The only cysteine in MmcQ-like protein, our target, sits in a greasy pocket ringed by acidic side chains. A binder here has two jobs: fill the pocket and answer the negative charge. Ours is a nanobody, a single antibody domain, numbered straight along the chain. No assay has been run, so every structure and every effect on binding you'll hear about is a model's prediction.

Target sequence: MPDAEDVRRIALSLPDTTEKVAWSMPTFRVAGKMFATLPEDETSIAVRCPKEERDELALAEPEKFWIAGHEAQFAWVRVRLAALEDEGELRDILADSWRQAAPPRLLEAHPRLGLPPEEARSGRSPRP

Starting nanobody: QVQLVESGGGLAKPGGSLRLSCVATGTSLRVFTPGWYRQAPGKDRELVAEITSEGSTKYADSVKGRFTISRDDAKNAVYLQMSDLKSEDTAVYYCNINFIRKRWRGGKTLDYWGQGTRVTVSS

That cysteine is C49. Target residues L57, F65, V77 and I93 line the pocket with it, while E53, E56, E61, E89, D92 and D96 supply the charge. In the starting model, binder W104 covers the pocket and binder R103 forms salt bridges with E53 and D96. Both belong to CDR3, the long loop that does most of the work. CDR1 lies along L59 and A60. This is our first parent sequence.

## Trial 1: L29F/E54D/F99Y

This triple mutant is predicted to bind about as well as the parent sequence, which stays. L29 in CDR1 and E54 in CDR2 have no steady target contact, before or after mutation. F99, in CDR3, lies against target E56 and A60; as tyrosine it keeps only A60. The aromatic ring survives, which may be why so little changes.

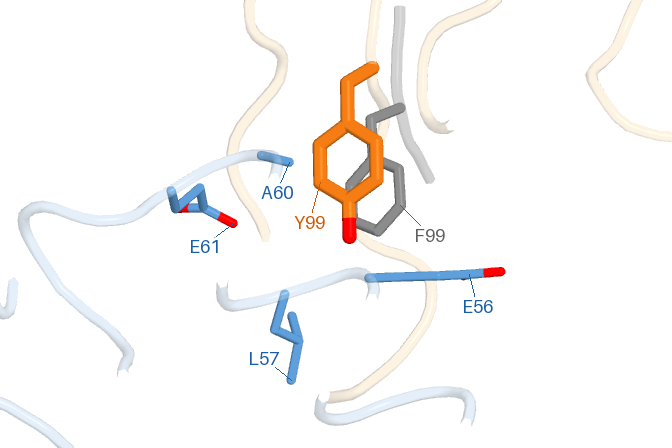
Close-up of F99Y near target residues E56, L57, A60 and E61, with the old side chain gray, the new one orange and the target blue. These views use one predicted model apiece and draw its polar contacts as dashes; the discussion ignores those that don't recur across predictions.

## Trial 2: R101G

Computed binding is essentially unchanged, and the parent sequence stays. Yet R101, in CDR3, looks busy: it rests on target L57 and forms salt bridges with E61 and E89. Glycine drops all of that, and W104 loses its hydrogen bond to D96. R101 also sits close to target K64, a like charge, so its removal may bring some relief that offsets the loss.

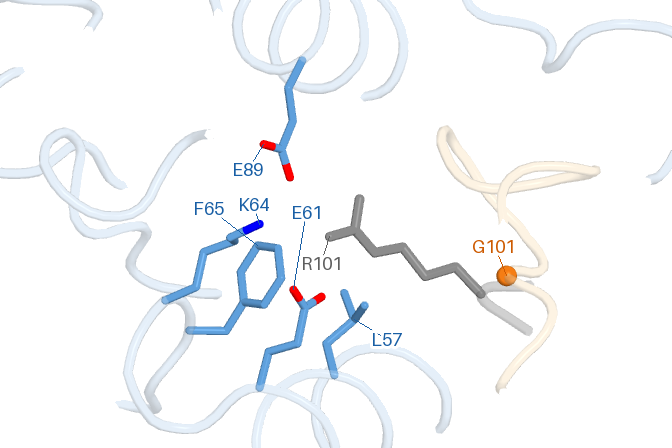
Close-up of R101G with target residues L57, E61, K64, F65 and E89.

## Trial 3: R101K/K102R

This double mutation is predicted to be harmless, no better and no worse, so the parent sequence stays. K101 keeps L57 and the salt bridge with E61 but loses the one with E89, and it is still near K64. Next door, K102 only grazes E53, whereas R102 forms a salt bridge with E56. Both mutations preserve positive charge, which plausibly explains the even result.

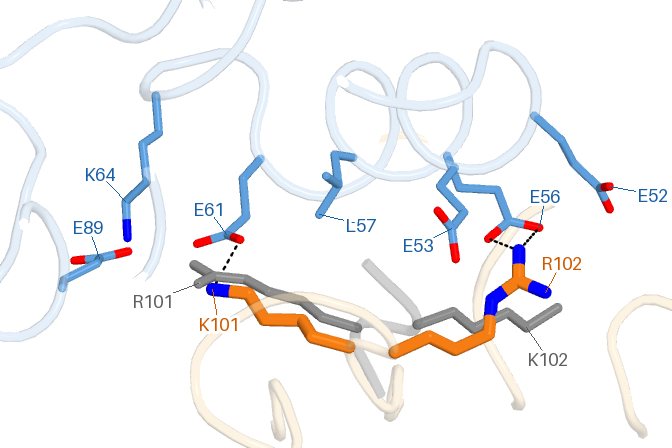
Close-up of R101K/K102R with target residues E53, E56, L57, E61, K64 and E89.

## Trial 4: D111V

Again the model sees no real difference, and the parent sequence stays. D111, near the end of CDR3, lies against target R124. Valine has no charge to offer an arginine, and that contact goes. The pose shifts too: framework Y37 loses its hydrogen bond to R124, and W104 comes away from C49. The contacts alone don't explain why these losses cost nothing.

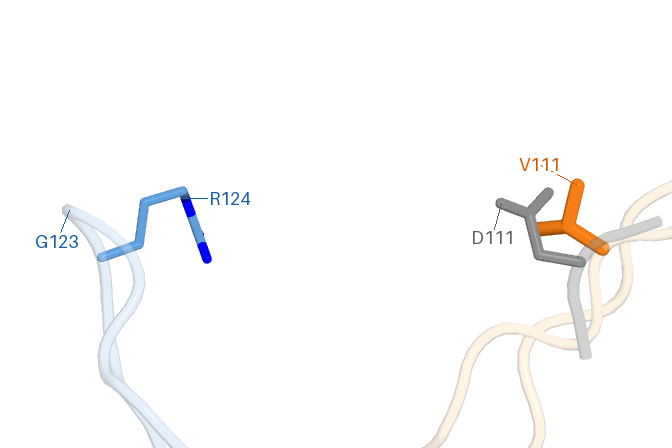
Close-up of D111V with target residues G123 and R124.

## Trial 5: T27E/F32L/T109L

This mutant is predicted to bind worse, so the parent sequence stays. In CDR1, the side chain of T27 hydrogen-bonds to the backbone of target A60, and F32 lies on the same alanine. T109, in CDR3, just brushes R124. The mutant's pose is too uncertain to read new contacts from. A glutamate at 27 may be unwelcome beside acidic E61, but three mutations came together and none can be singled out.

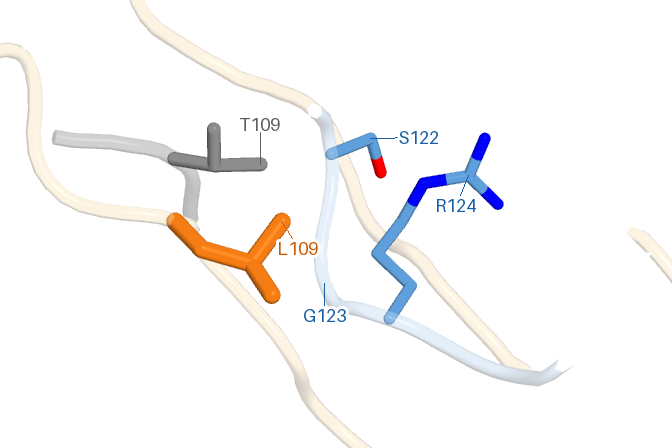
Close-up of T109L near target residues S122, G123 and R124, with the mutant laid onto the earlier design's pose.

## Trial 6: G106L

The modelled interface improves, and this mutant becomes the parent sequence. Position 106 is in the middle of CDR3. Glycine there has no side chain and only skims target D92. Leucine reaches P116 and A120, so the likely gain is greasy surface meeting greasy surface.

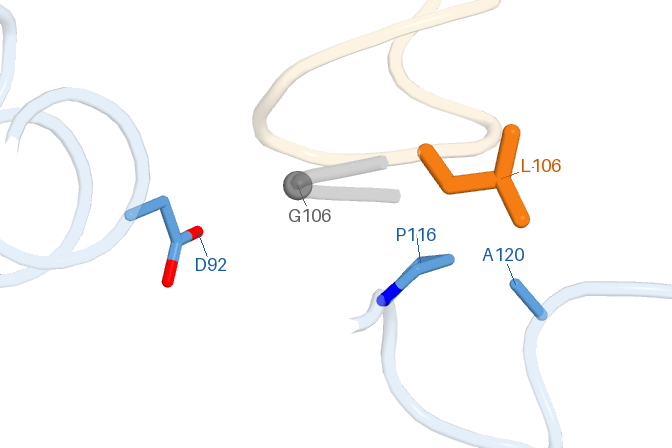
Close-up of G106L with target residues D92, P116 and A120.

## Trial 7: R103K

One mutation, same charge, and yet it is predicted to be harmful; the parent sequence stays. R103 lies against P50 and D96 and forms salt bridges with both E53 and D96. Lysine's pose isn't settled enough to say what it touches. Arginine's broader charged group may simply serve two acids better than lysine's single amine.

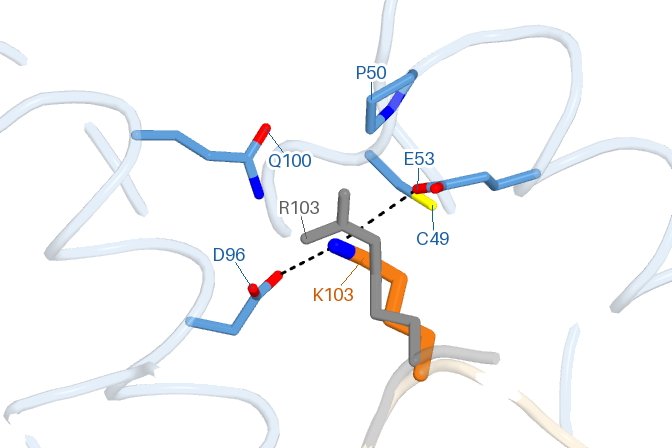
Close-up of R103K with target residues C49, P50, E53, D96 and Q100.

## Trial 8: R101G/R105S

This pair is predicted to bind far better, and it becomes the parent sequence. Before it, R101 pairs with E61 and E89, and R105 with E85 and D86. Afterwards G101 has no steady contact, while S105 nestles against D92, I93 and D96 and hydrogen-bonds to D96.

The pose shifts as well. L106 now fills the pocket formed by C49, L57, F65 and I93, and W104 moves over to D92, D96 and the loop from G114 to P117. R103 gains C49, K102 gains E53, and the backbone of S28 hydrogen-bonds to that of L59. A small polar residue at 105 may allow this closer fit. R101G alone changed little in an earlier background, but R105S was never tested alone, so the credit stays shared.

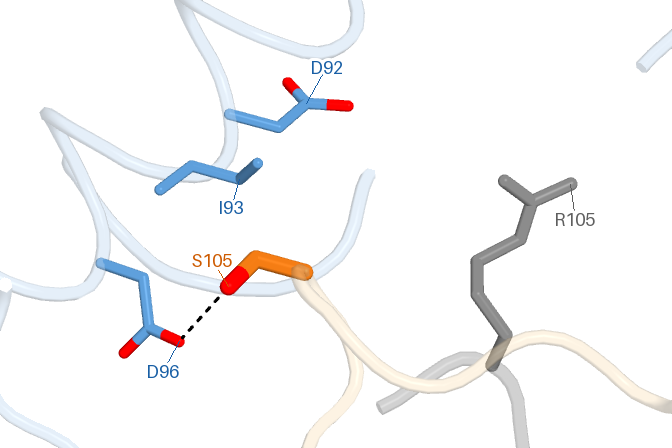
Close-up of R105S with target residues D92, I93 and D96, the old binder laid onto the new pose.

## Trial 9: K102I

Computed binding goes down sharply, and the parent sequence stays. K102 lies along E53 and forms a salt bridge with E56. Isoleucine still touches both glutamates and adds L57, but it brings no charge. The pose shifts, and R103 loses C49. Putting an uncharged side chain between two acids is the probable problem.

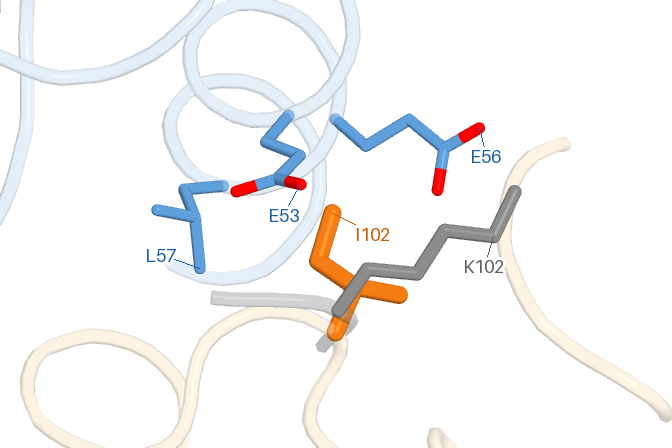
Close-up of K102I with target residues E53, E56 and L57.

## Trial 10: R30G/F32T/L106Y

This triple mutation is predicted to destabilize the complex badly, so the parent sequence stays. It removes R30 from L59, F32 from A60, and L106 from the cysteine pocket. No reliable pose shows what replaces them. Tyrosine is bulkier than leucine and carries a polar hydroxyl, which may suit the pocket poorly, though the other two mutations could share the blame.

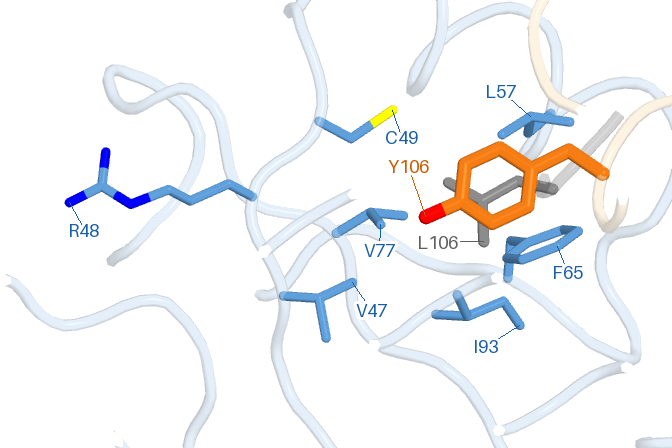
Close-up of L106Y with target residues C49, L57, F65, V77 and I93.

## Trial 11: G26Y/W104I/G107L

Another mutant predicted to bind far worse; the parent sequence stays. G26 and G107 make only glancing contact, with P62 and L57. W104 is the big contributor, spread over D92, D96, G114, L115, P116 and P117. Isoleucine has no broad aromatic face to cover that area, a likely weakness, but the mutant's pose is unclear and the mutations aren't separated.

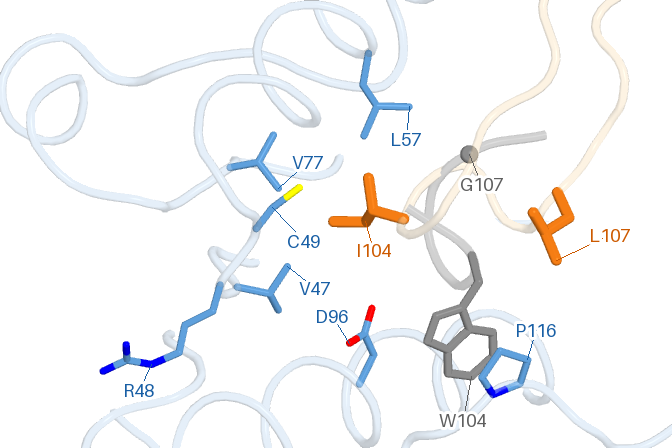
Close-up of W104I/G107L near target residues C49, L57, D96 and P116, with the mutant laid onto the earlier design's pose.

## Trial 12: T27W/W104L

The modelled interface deteriorates severely, and the parent sequence stays. The side chain of T27 hydrogen-bonds to the backbone of L59 and A60, and W104 covers the same broad patch as before. The new pose can't be trusted in detail. Leucine, like isoleucine, is much smaller than tryptophan, so lost coverage is a fair guess, with T27W as a possible accomplice.

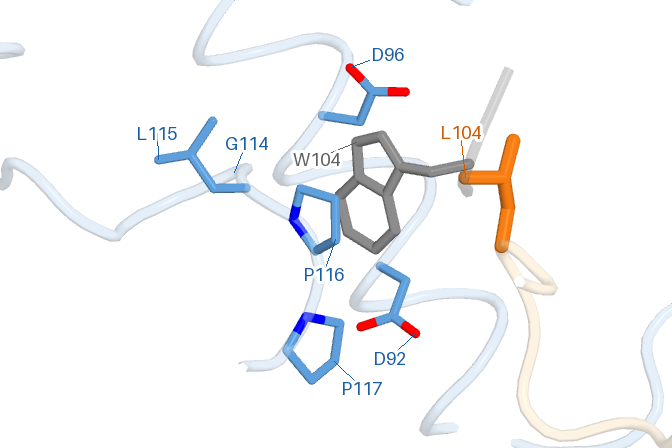
Close-up of W104L near target residues D92, D96, L115, P116 and P117, with the mutant laid onto the earlier design's pose.

## Trial 13: G26L/T27L

This pair is predicted to be harmless, and the parent sequence stays. L26 merely grazes P62 and E63. L27 gives up the hydrogen bonds to L59 and A60, keeping light contact with both and with P62. Elsewhere, K108 settles against E89. Light greasy contact at this edge may make up for the lost hydrogen bonds.

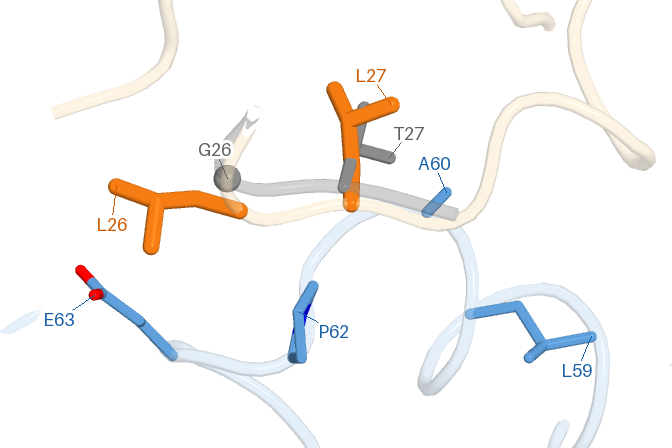
Close-up of G26L/T27L with target residues L59, A60, P62 and E63.

## Trial 14: K102R/S105R/L106R

Here we have three arginines facing an acidic target, and the mutant is predicted to bind far worse. The parent sequence stays. There are new salt bridges: R105 with E61, R106 with D86 and D92. But R105 also comes close to K64, R102 only skims E53, and S105's hydrogen bond to D96 is gone. The pose shifts, with W104 swinging back to V47, C49 and L57. Charge gained at the rim probably doesn't repay the leucine lost from the pocket.

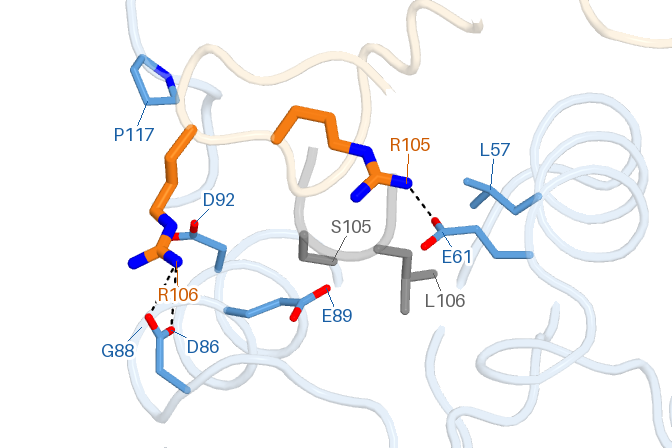
Close-up of S105R/L106R with target residues E61, D86, G88, E89 and D92, the old binder laid onto the new pose.

## Trial 15: S105M/L106M

This double mutant is also predicted to be much worse, and the parent sequence stays. M105 just brushes L57 and E61, losing the hydrogen bond to D96. M106 leaves the pocket for P116, and W104 moves in over L57, F65 and I93. Methionine is greasy but can't replace serine's polar contact, which may be part of the cost.

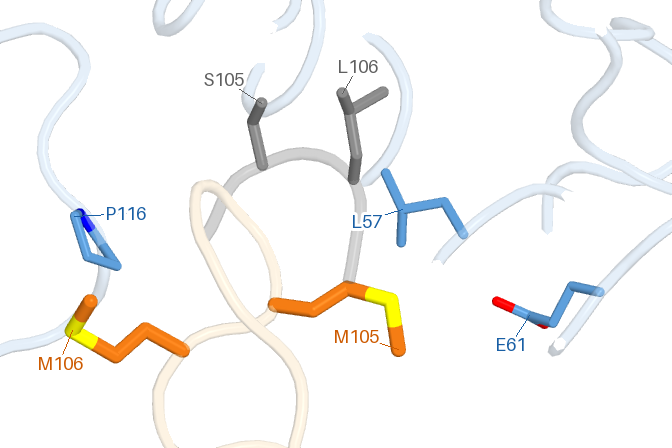
Close-up of S105M/L106M with target residues L57, E61 and P116, the old binder laid onto the new pose.

## Trial 16: R30G

Alone, this mutation is predicted to be harmful, though less drastically, and the parent sequence stays. R30, in CDR1, lies over target L59. Glycine has no side chain to do so, and losing that cover is the simplest explanation.

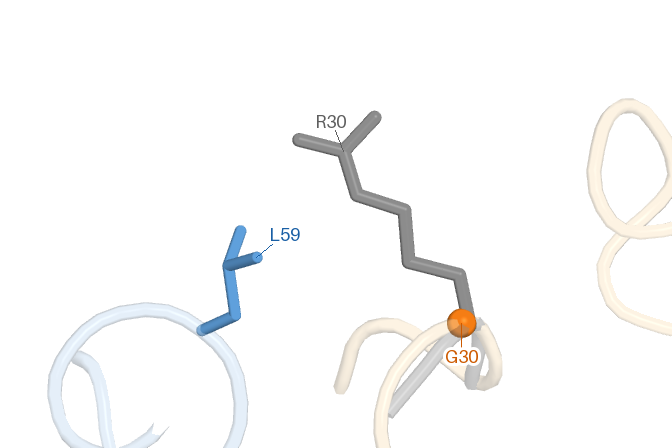
Close-up of R30G with target residue L59.

## Trial 17: P34A/N98M/K102R

This mutant is predicted to bind better and becomes the parent sequence. The contacts don't tell us why. Positions 34 and 98 have no steady target contact before or after, and R102 keeps what K102 had, lying along E53 with a salt bridge to E56. The three mutations share the credit.

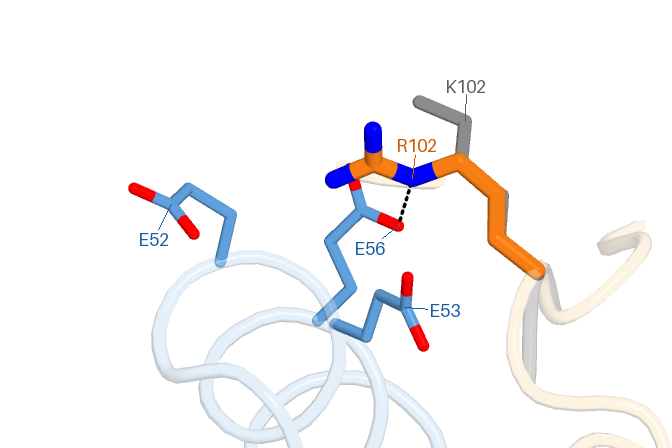
Close-up of K102R with target residues E52, E53 and E56.

## Trial 18: K108D/L110F

Computed binding falls steeply, and the parent sequence stays. K108 rests against E89; D108 has no steady contact. F110 stays on E61 just as L110 did, and Y112 even gains a hydrogen bond to E61. An added negative charge near E89 is the likelier culprit, but the pair was not split.

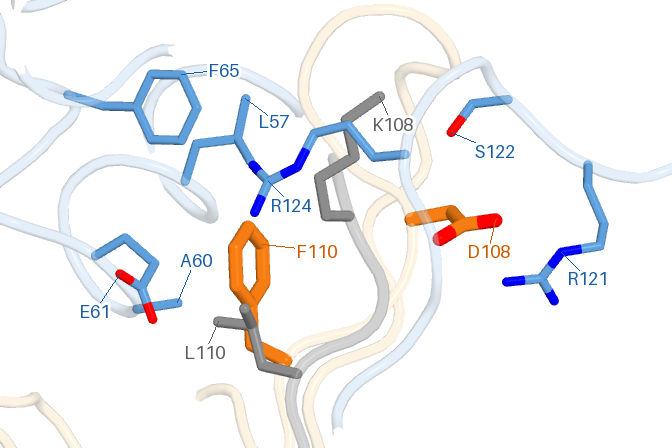
Close-up of K108D/L110F with target residues L57, A60, E61 and F65.

## What this target wants

The best design overall is the mutant from trial 17, predicted to bind far better than the starting nanobody.

Final nanobody: QVQLVESGGGLAKPGGSLRLSCVATGTSLRVFTAGWYRQAPGKDRELVAEITSEGSTKYADSVKGRFTISRDDAKNAVYLQMSDLKSEDTAVYYCNIMFIGRRWSLGKTLDYWGQGTRVTVSS

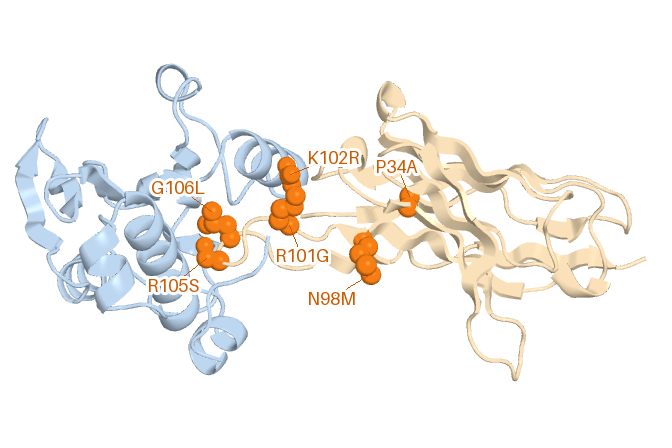
The whole final complex, target pale blue and binder pale orange, with side chains that differ from the start as orange spheres.

The predictions favor a CDR3 that puts each kind of chemistry in its own place. Position 106 wants leucine in the pocket around C49; tyrosine, arginine and methionine all came with much worse predictions, though always alongside other mutations. Position 104 wants tryptophan's broad surface against D96 and the G114 to P117 loop, since neither mutant with a smaller greasy residue there held up. Position 105 seems to want something small and polar beside D96, with the same caution about shared credit.

Charge matters most where it meets the right acids. Arginine at 103 answers E53 and D96, and lysine is no substitute in the model. Position 102 needs a positive side chain for E53 and E56, and isoleucine there is costly. At 101, by contrast, glycine is tolerated despite the salt bridges it gives up. In CDR1, R30 earns its place over L59, while T27 can become leucine, at least together with G26L.

What should you avoid? The predictions warn against emptying the pocket to collect salt bridges at the rim, against trimming W104, and, more tentatively, against adding acids that face this already acidic surface.